The target is Cmr5, a CRISPR type III-B/RAMP module-associated protein from Euryarchaeota.

Target sequence: MDKKGAVSAYQYGERAKSELIIASQLITVLSGLKDAERTGGRKIVLQCLESVRIELQFALRATNNSEFQKSIDNLNHAISLVESSDFDQSVKSIGSAITHATTVAMLAWQELEKHEFV

Starting antibody Fv: VH: EVTLKESGPALVKPTQTLTLTCTFSGFSLSSNFEAVGWIRQPPGKALEWLANIWSYDFKVYNPSLKNRLTISKDTSKNQVVLTMTNMDPVDTATYYCARLRATNDRVWGQGTMVTVSS VL: DIQMTQSPSSLSASVGDRVTITCLASEDIDNYLAWYQQKPGKAPKLLIYAASTLASGVPSRFSGSGSGTDYTLTISSLQPEDFATYYCQQTDTLSYTFGGGTKVEIK

Predicted complex (target, then binder):
Amino acid sequence: MDKKGAVSAYQYGERAKSELIIASQLITVLSGLKDAERTGGRKIVLQCLESVRIELQFALRATNNSEFQKSIDNLNHAISLVESSDFDQSVKSIGSAITHATTVAMLAWQELEKHEFV
Amino acid sequence: EVTLKESGPALVKPTQTLTLTCTFSGFSLSSNFEAVGWIRQPPGKALEWLANIWSYDFKVYNPSLKNRLTISKDTSKNQVVLTMTNMDPVDTATYYCARLRATNDRVWGQGTMVTVSS
Amino acid sequence: DIQMTQSPSSLSASVGDRVTITCLASEDIDNYLAWYQQKPGKAPKLLIYAASTLASGVPSRFSGSGSGTDYTLTISSLQPEDFATYYCQQTDTLSYTFGGGTKVEIK
Repeated sequence: MDKKGAVSAYQYGERAKSELIIASQLITVLSGLKDAERTGGRKIVLQCLESVRIELQFALRATNNSEFQKSIDNLNHAISLVESSDFDQSVKSIGSAITHATTVAMLAWQELEKHEFV
Repeated sequence: EVTLKESGPALVKPTQTLTLTCTFSGFSLSSNFEAVGWIRQPPGKALEWLANIWSYDFKVYNPSLKNRLTISKDTSKNQVVLTMTNMDPVDTATYYCARLRATNDRVWGQGTMVTVSS
Repeated sequence: DIQMTQSPSSLSASVGDRVTITCLASEDIDNYLAWYQQKPGKAPKLLIYAASTLASGVPSRFSGSGSGTDYTLTISSLQPEDFATYYCQQTDTLSYTFGGGTKVEIK
């Protein structure tokens, strides 16, 4: 991984990690809602998850890193689980998505450290 | 050099709340990619993961114990605190804190024995 | 949460034996698996992370393999210092669950 690629991978990995953490927290809040509040909350959470997916797709295209595809796959699964109100499994799937994005950022950071850019 | 040390009471009565403090050096939980976790091991038994905390105050708990556990951090003191409510003799164990990076450099404290009895 | 099933729970072996320990995850964990060695009275020591990468200072007789849900720790030629309990741990989800352990005893 060259210097420019490492900076890019770090930026996209950190951004993806942060967005997915927020998504996990929102799903957790949604799981505690009931009736009309849950119905409205689900619509909002699903829109947020769609936006996160678009950002991950951009990250994948920009880095060509298959870890982002694995993040997207886990996010797609989590979206389906939110739709079916399986919130515990959705949060678990988001956890895996976070792990894959964090791996991109961590490996890129290690590359930047080797070259004394950080 | 990364070091972690657990501190807290050696003896707790049933129903009381256990508070354990992990004090560490050689890294900061305000730094990216850092996580501290708590793990316990009853005498002669398997390791059981309890909770993790990352930078940005993101937390995950063992689902079977989640209603009894609270994890928090004080980044300025390099400390992580675990609180476990309603202690029972079956909770008698050695409690470890550990630096839990996703890749390498996973350093454990020496552990602290907590006995729960009348 | 992801269940980690480790087998066998114990085994007896002689110095020089090839030892294999397996770990089955309840779901695909994408090689986010670590192996630890623990001796009595001591904290666990990391042997392998990312399913197959040796941790610093770990002898080459230790190796990890597997993918998906099935993972294996192999000790190619057992040494006297290798009699210990071994644990797998998944780190794919943020719930870092452990296997039940495998005790390796002298025959």

All structures and binding outcomes here are computed, not measured.

## Round 1

Does changing H:Asn32 to Ile and L:Glu27 to Gln raise predicted binding? It doesn't; it lowers it sharply, so the starting design stays as the reference, the best so far.

H: and L: mark the antibody's heavy and light chains, target residues have no prefix, and each chain is numbered sequentially. H:Asn32 hydrogen-bonds to Tyr10, Glu14 and Lys17, while L:Glu27 forms a salt bridge with Lys92. The variant has no reliable pose, but Ile lacks a polar group and Gln lacks the charge.

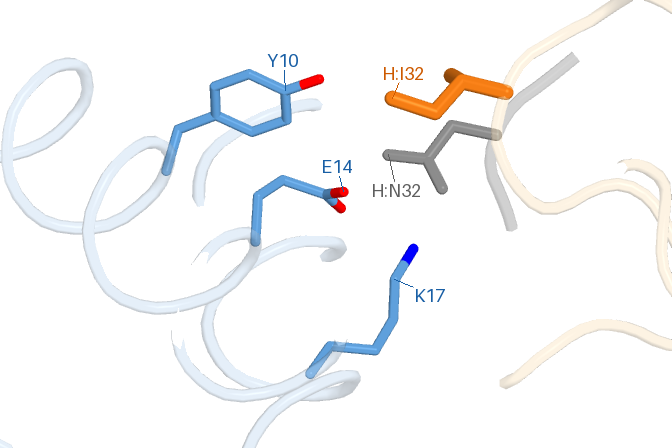
H:Asn32 (gray) to Ile (orange), overlaid on the reference pose beside the target's Tyr10, Glu14 and Lys17 (blue). Dashes in these pictures mark polar contacts in a single prediction; only those that persist from model to model count as bonds in the text.

## Round 2

How does H:Asn32 to Ser with L:Asp30 to Ser fare? Far worse, by prediction. Ser may be too short to reach the three partners of H:Asn32, and L:Asp30's hydrogen bond to His100 is also at risk. The modelled complex is too uncertain to tell.

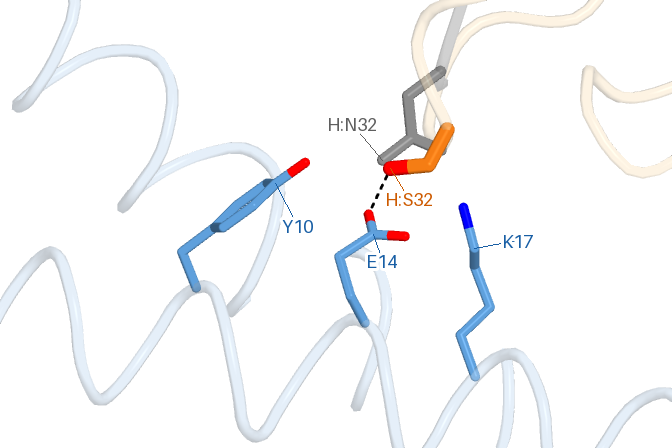
H:Asn32 to Ser, with Tyr10, Glu14 and Lys17.

## Round 3

Is predicted binding diminished by H:Asn32 to Ser plus H:Phe33 to Ile? Yes, greatly. The H:Phe33 ring nestles among Tyr10, Glu14, Thr102, Ala105, Met106 and Trp109. Branched Ile probably fits there poorly, though the variant cannot be placed reliably and both substitutions are suspects.

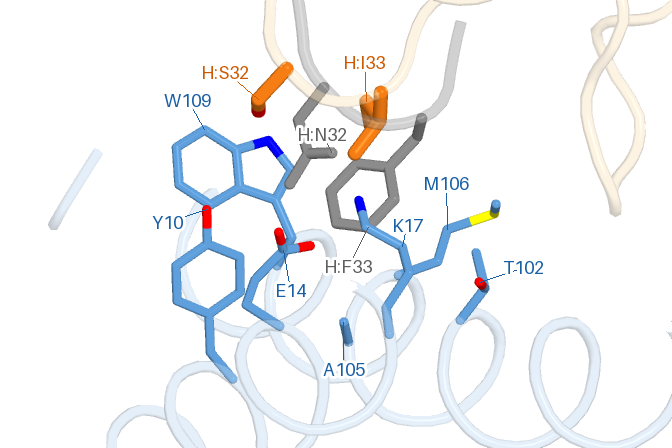
H:Phe33 to Ile and H:Asn32 to Ser, overlaid near Glu14, Met106 and Trp109.

## Round 4

Where does H:Phe58 to Glu with L:Asp30 to Ser rank? Far below the reference in computed binding. H:Phe58 rests against Ile21, Ser24 and Ile98, a mostly greasy patch where burying a charge should be costly. No trustworthy structure emerges to check this.

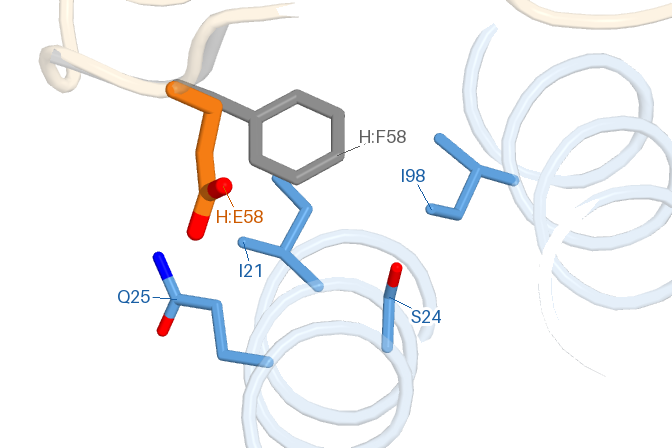
H:Phe58 to Glu, overlaid near Ile21, Ser24 and Ile98.

## Round 5

Is H:Phe33 to Leu with L:Asp92 to Leu favourable? It is predicted to be strongly unfavourable. The new contacts are unclear, but these substitutions remove both the aromatic ring beside Trp109 and the carboxylate that hydrogen-bonds to Ser96.

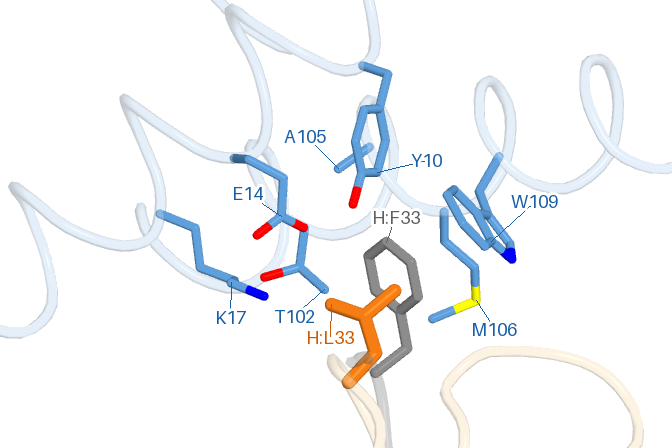
H:Phe33 to Leu, overlaid near Thr102, Met106 and Trp109.

## Round 6

Do H:Asn32 to Asp and H:Phe33 to Met improve modelled binding? No, it falls steeply. Asp puts a negative charge near Glu14, and flexible Met replaces a rigid ring. Either could hurt, and the model settles on no clear arrangement.

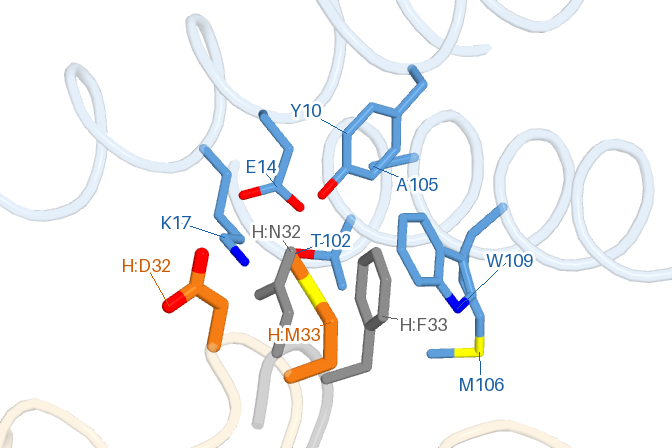
H:Phe33 to Met and H:Asn32 to Asp, overlaid near Glu14, Lys17 and Trp109.

## Round 7

How do H:Phe58 to Tyr and L:Thr93 to Ser perform together? Much worse in the prediction. Tyr adds a hydroxyl near Ile21 and Ile98, while Ser trims a methyl from the residue touching Lys92. Where either ends up is uncertain.

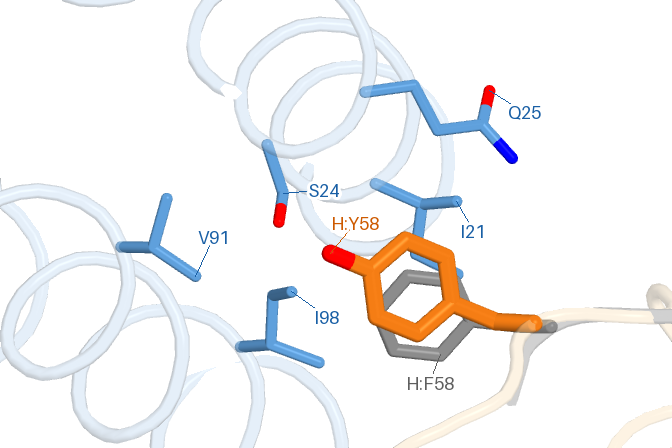
H:Phe58 to Tyr, overlaid near Ile21, Val91 and Ile98.

## Round 8

Does expected binding weaken with H:Asn32 to Ser and H:Tyr56 to Met? Yes, severely. H:Tyr56 only grazes Lys17, so suspicion falls more on losing the H:Asn32 amide, although there is no dependable pose to support that.

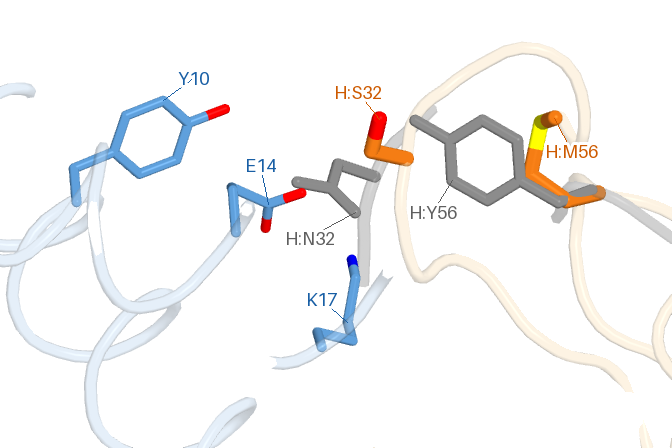
H:Tyr56 to Met and H:Asn32 to Ser, overlaid near Tyr10, Glu14 and Lys17.

## Round 9

Where does H:Phe58 to Tyr rank on its own? Far below the reference in predicted binding. One hydroxyl is enough, so round 7's drop need not involve the light chain. The pose is again unresolved, but together with the Glu variant, this suggests that the patch around Ile21 and Ile98 tolerates polar groups poorly here.

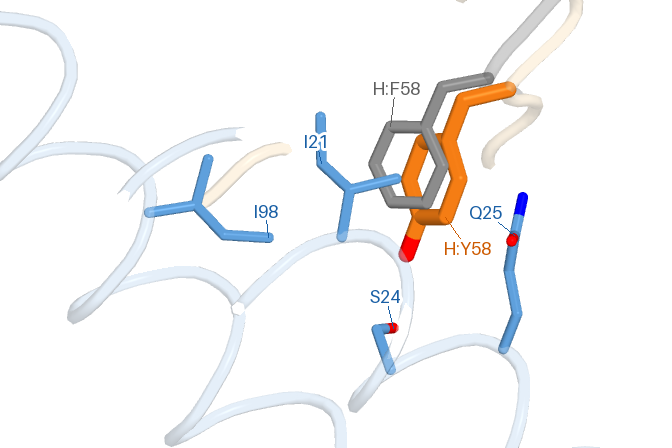
H:Phe58 to Tyr, overlaid near Ile21, Ser24, Gln25 and Ile98.

## Round 10

Is L:Asp30 to Ser with L:Thr93 to Val favourable or unfavourable? Favourable, by prediction, and both enter the reference.

L:Ser30 gives up the hydrogen bond to His100 and just brushes it and Lys70. L:Val93 lies against Lys92 as Thr did, perhaps suiting the lysine's hydrocarbon stem better. Elsewhere, H:Phe58 leaves Ser24. These contacts don't clearly explain the gain, but the result hints that the heavy-chain substitutions drove the losses in rounds 2 and 4.

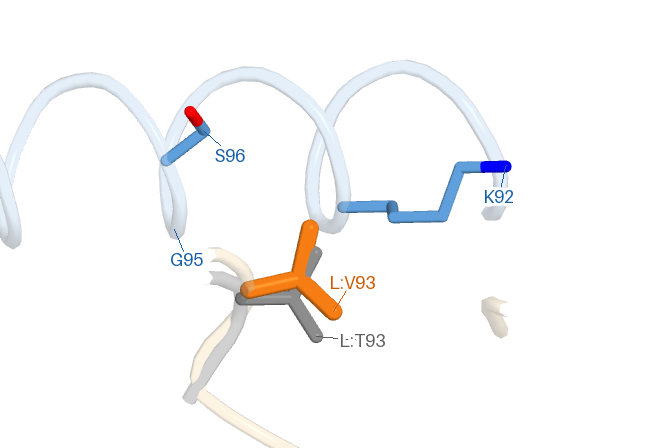
L:Thr93 to Val, with Lys92, Gly95 and Ser96.

## Round 11

Do L:Tyr32 to His and L:Asp92 to Tyr raise computed binding? They don't; they lower it.

L:Tyr92 trades a hydrogen bond to Ser96 for one to Asn74, keeps those to His100 and Thr99, and adds packing. L:His32 touches only Thr99, losing the tyrosine's hydrogen bonds to Glu67 and Thr103 and its contact with His100. H:Phe33 also parts from Thr102, and H:Tyr56 from Ile21. The losses apparently outweigh the gains.

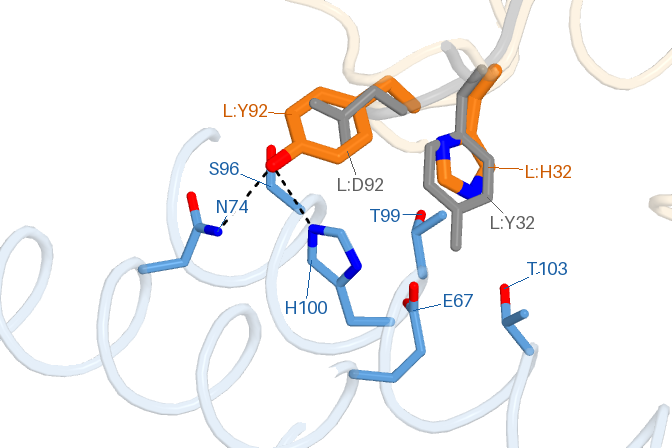
L:Asp92 to Tyr and L:Tyr32 to His, with Glu67, Asn74, Ser96 and His100.

## Round 12

How does H:Asn32 to Ser with H:Phe33 to Leu compare? It is predicted to fare far worse. No convincing complex results; presumably a shorter polar residue and a nonaromatic one cannot reproduce the hydrogen bonds to Tyr10 and Glu14 and the fit against Trp109.

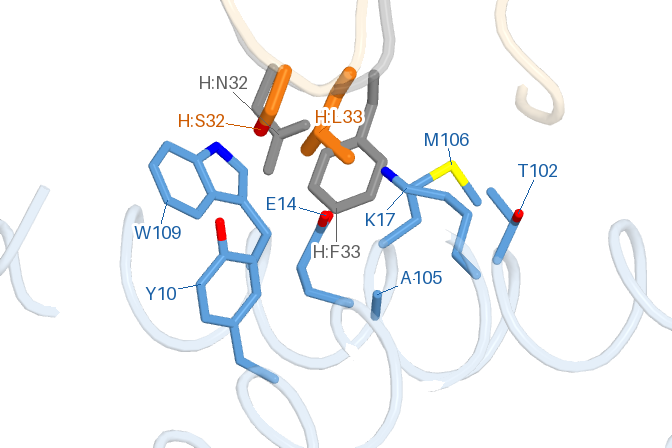
H:Phe33 to Leu and H:Asn32 to Ser, overlaid near Tyr10, Glu14 and Trp109.

## Round 13

Is modelled binding diminished by H:Ala102 to Leu? No, it is enhanced, making this the new reference. Ala touches only Met106, whereas Leu also reaches Thr99 and Thr102. Covering more of that helix plausibly offsets two losses: H:Asn32's hydrogen bond to Tyr10 and H:Phe58's contact with Ile21.

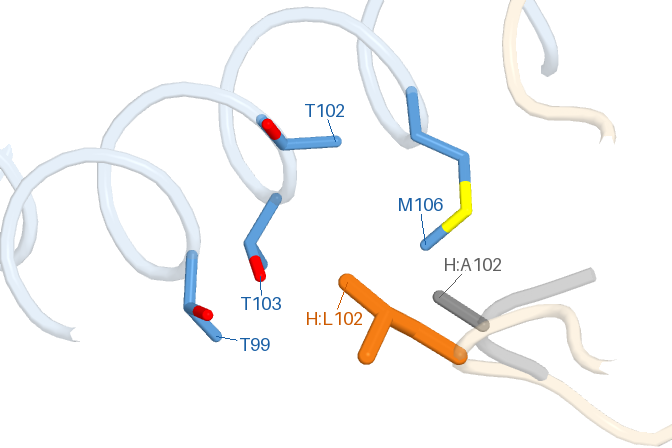
H:Ala102 to Leu, with Thr99, Thr102, Thr103 and Met106.

## Round 14

Where does H:Phe58 to Leu with H:Leu102 to Gly rank? Above the reference in predicted binding, and both are carried forward.

Each new residue touches less. H:Leu58 skims Ile98 where Phe leaned on Ser24, and H:Gly102 keeps only a faint contact with Met106. However, H:Asn32 regains its bond to Tyr10, and H:Arg101 replaces H:Thr103 against Met106. Smaller residues may let the loops settle better, though neither substitution can be credited alone.

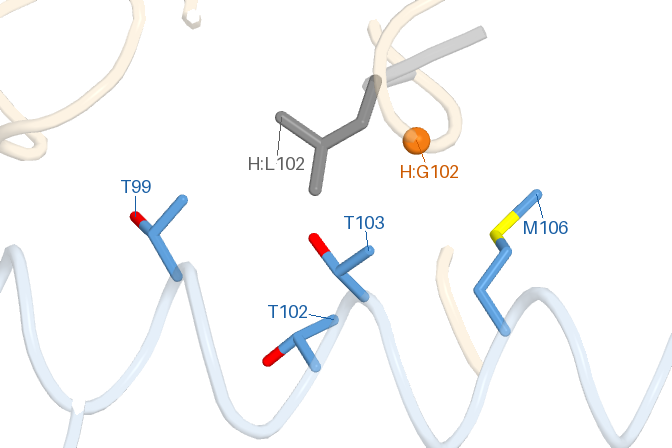
H:Leu102 to Gly, with Thr99, Thr102, Thr103 and Met106.

## Round 15

Is H:Phe33 to Val with H:Tyr56 to Trp favourable? The prediction is heavily unfavourable.

The pose shifts. H:Val33 sits away from the Met106 and Trp109 patch, on Lys17 and Ile21 where H:Tyr56 had been, and H:Trp56 meets Ile21 and Ile98. H:Asn32 loses all its hydrogen bonds to the target. New contacts from H:Thr103 to the target's His100 and Thr103 evidently don't compensate.

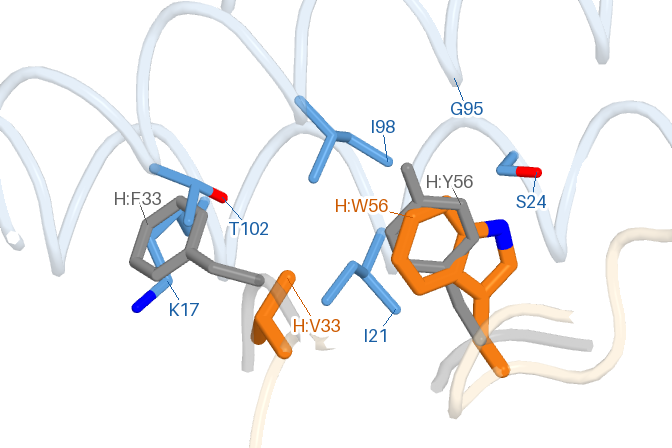
H:Phe33 to Val and H:Tyr56 to Trp near Lys17, Ile21 and Ile98, with the old binder laid onto the new pose.

## Round 16

Do L:Tyr32 to Phe and L:Val93 to Pro raise expected binding? No, it drops a long way. Phe lacks the hydroxyl for bonding to Glu67 and Thr103, and Pro may distort the loop beside Lys92. Without a credible pose, both explanations remain tentative.

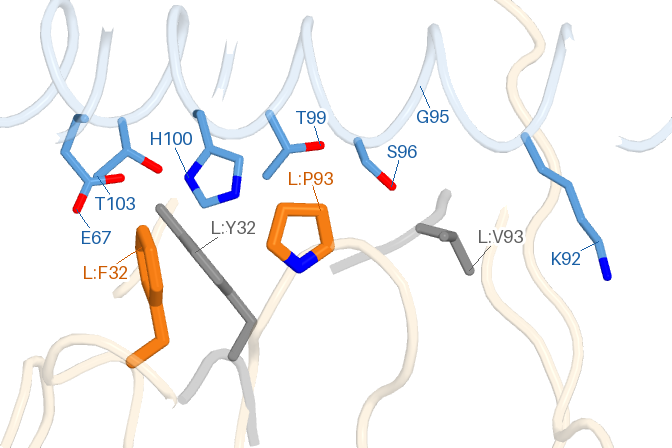
L:Tyr32 to Phe and L:Val93 to Pro, with Glu67, Lys92 and Thr103.

## What the predictions favour

The best design is round 14's, predicted to bind far better than the start. It carries H:Phe58 to Leu, H:Ala102 to Gly, L:Asp30 to Ser and L:Thr93 to Val.

Final sequence: VH: EVTLKESGPALVKPTQTLTLTCTFSGFSLSSNFEAVGWIRQPPGKALEWLANIWSYDLKVYNPSLKNRLTISKDTSKNQVVLTMTNMDPVDTATYYCARLRGTNDRVWGQGTMVTVSS VL: DIQMTQSPSSLSASVGDRVTITCLASEDISNYLAWYQQKPGKAPKLLIYAASTLASGVPSRFSGSGSGTDYTLTISSLQPEDFATYYCQQTDVLSYTFGGGTKVEIK

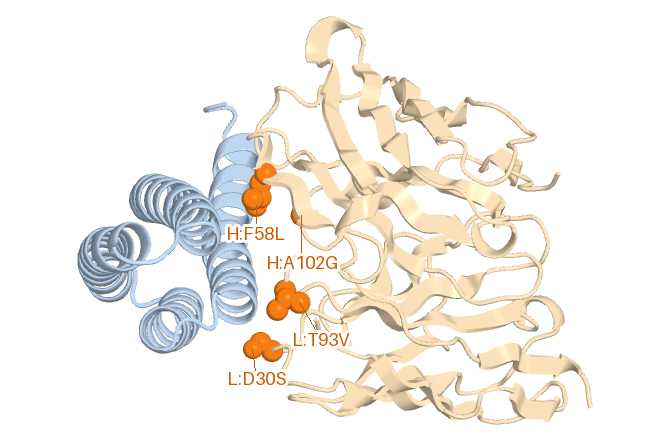
The final complex, with the target pale blue, the binder pale orange and side chains that differ from the start as orange spheres.

On this helical face of Cmr5, the predictions favour an amide at H:32 for Tyr10, Glu14 and Lys17, a phenyl ring at H:33 against Thr102, Ala105, Met106 and Trp109, and a tyrosine at L:32 bridging Glu67 and Thr103. Every variant altering these ranks lower, although none changes just one residue.

Around them, the best model keeps acidic L:Glu27 for Lys92 and L:Asp92 for Ser96 and His100. Packing comes from H:Tyr56 on Lys17 and Ile21, H:Arg101 on Met106, L:Val93 on Lys92 and L:Leu94 on Gly95.

At H:58, the predictions prefer a nonpolar side chain and argue against a hydroxyl or negative charge. L:30 and H:102 allow more latitude, with Leu helping at H:102 and Gly doing better still when paired with H:Leu58. Avoid seeking extra contacts at the expense of H:Asn32, H:Phe33 or L:Tyr32.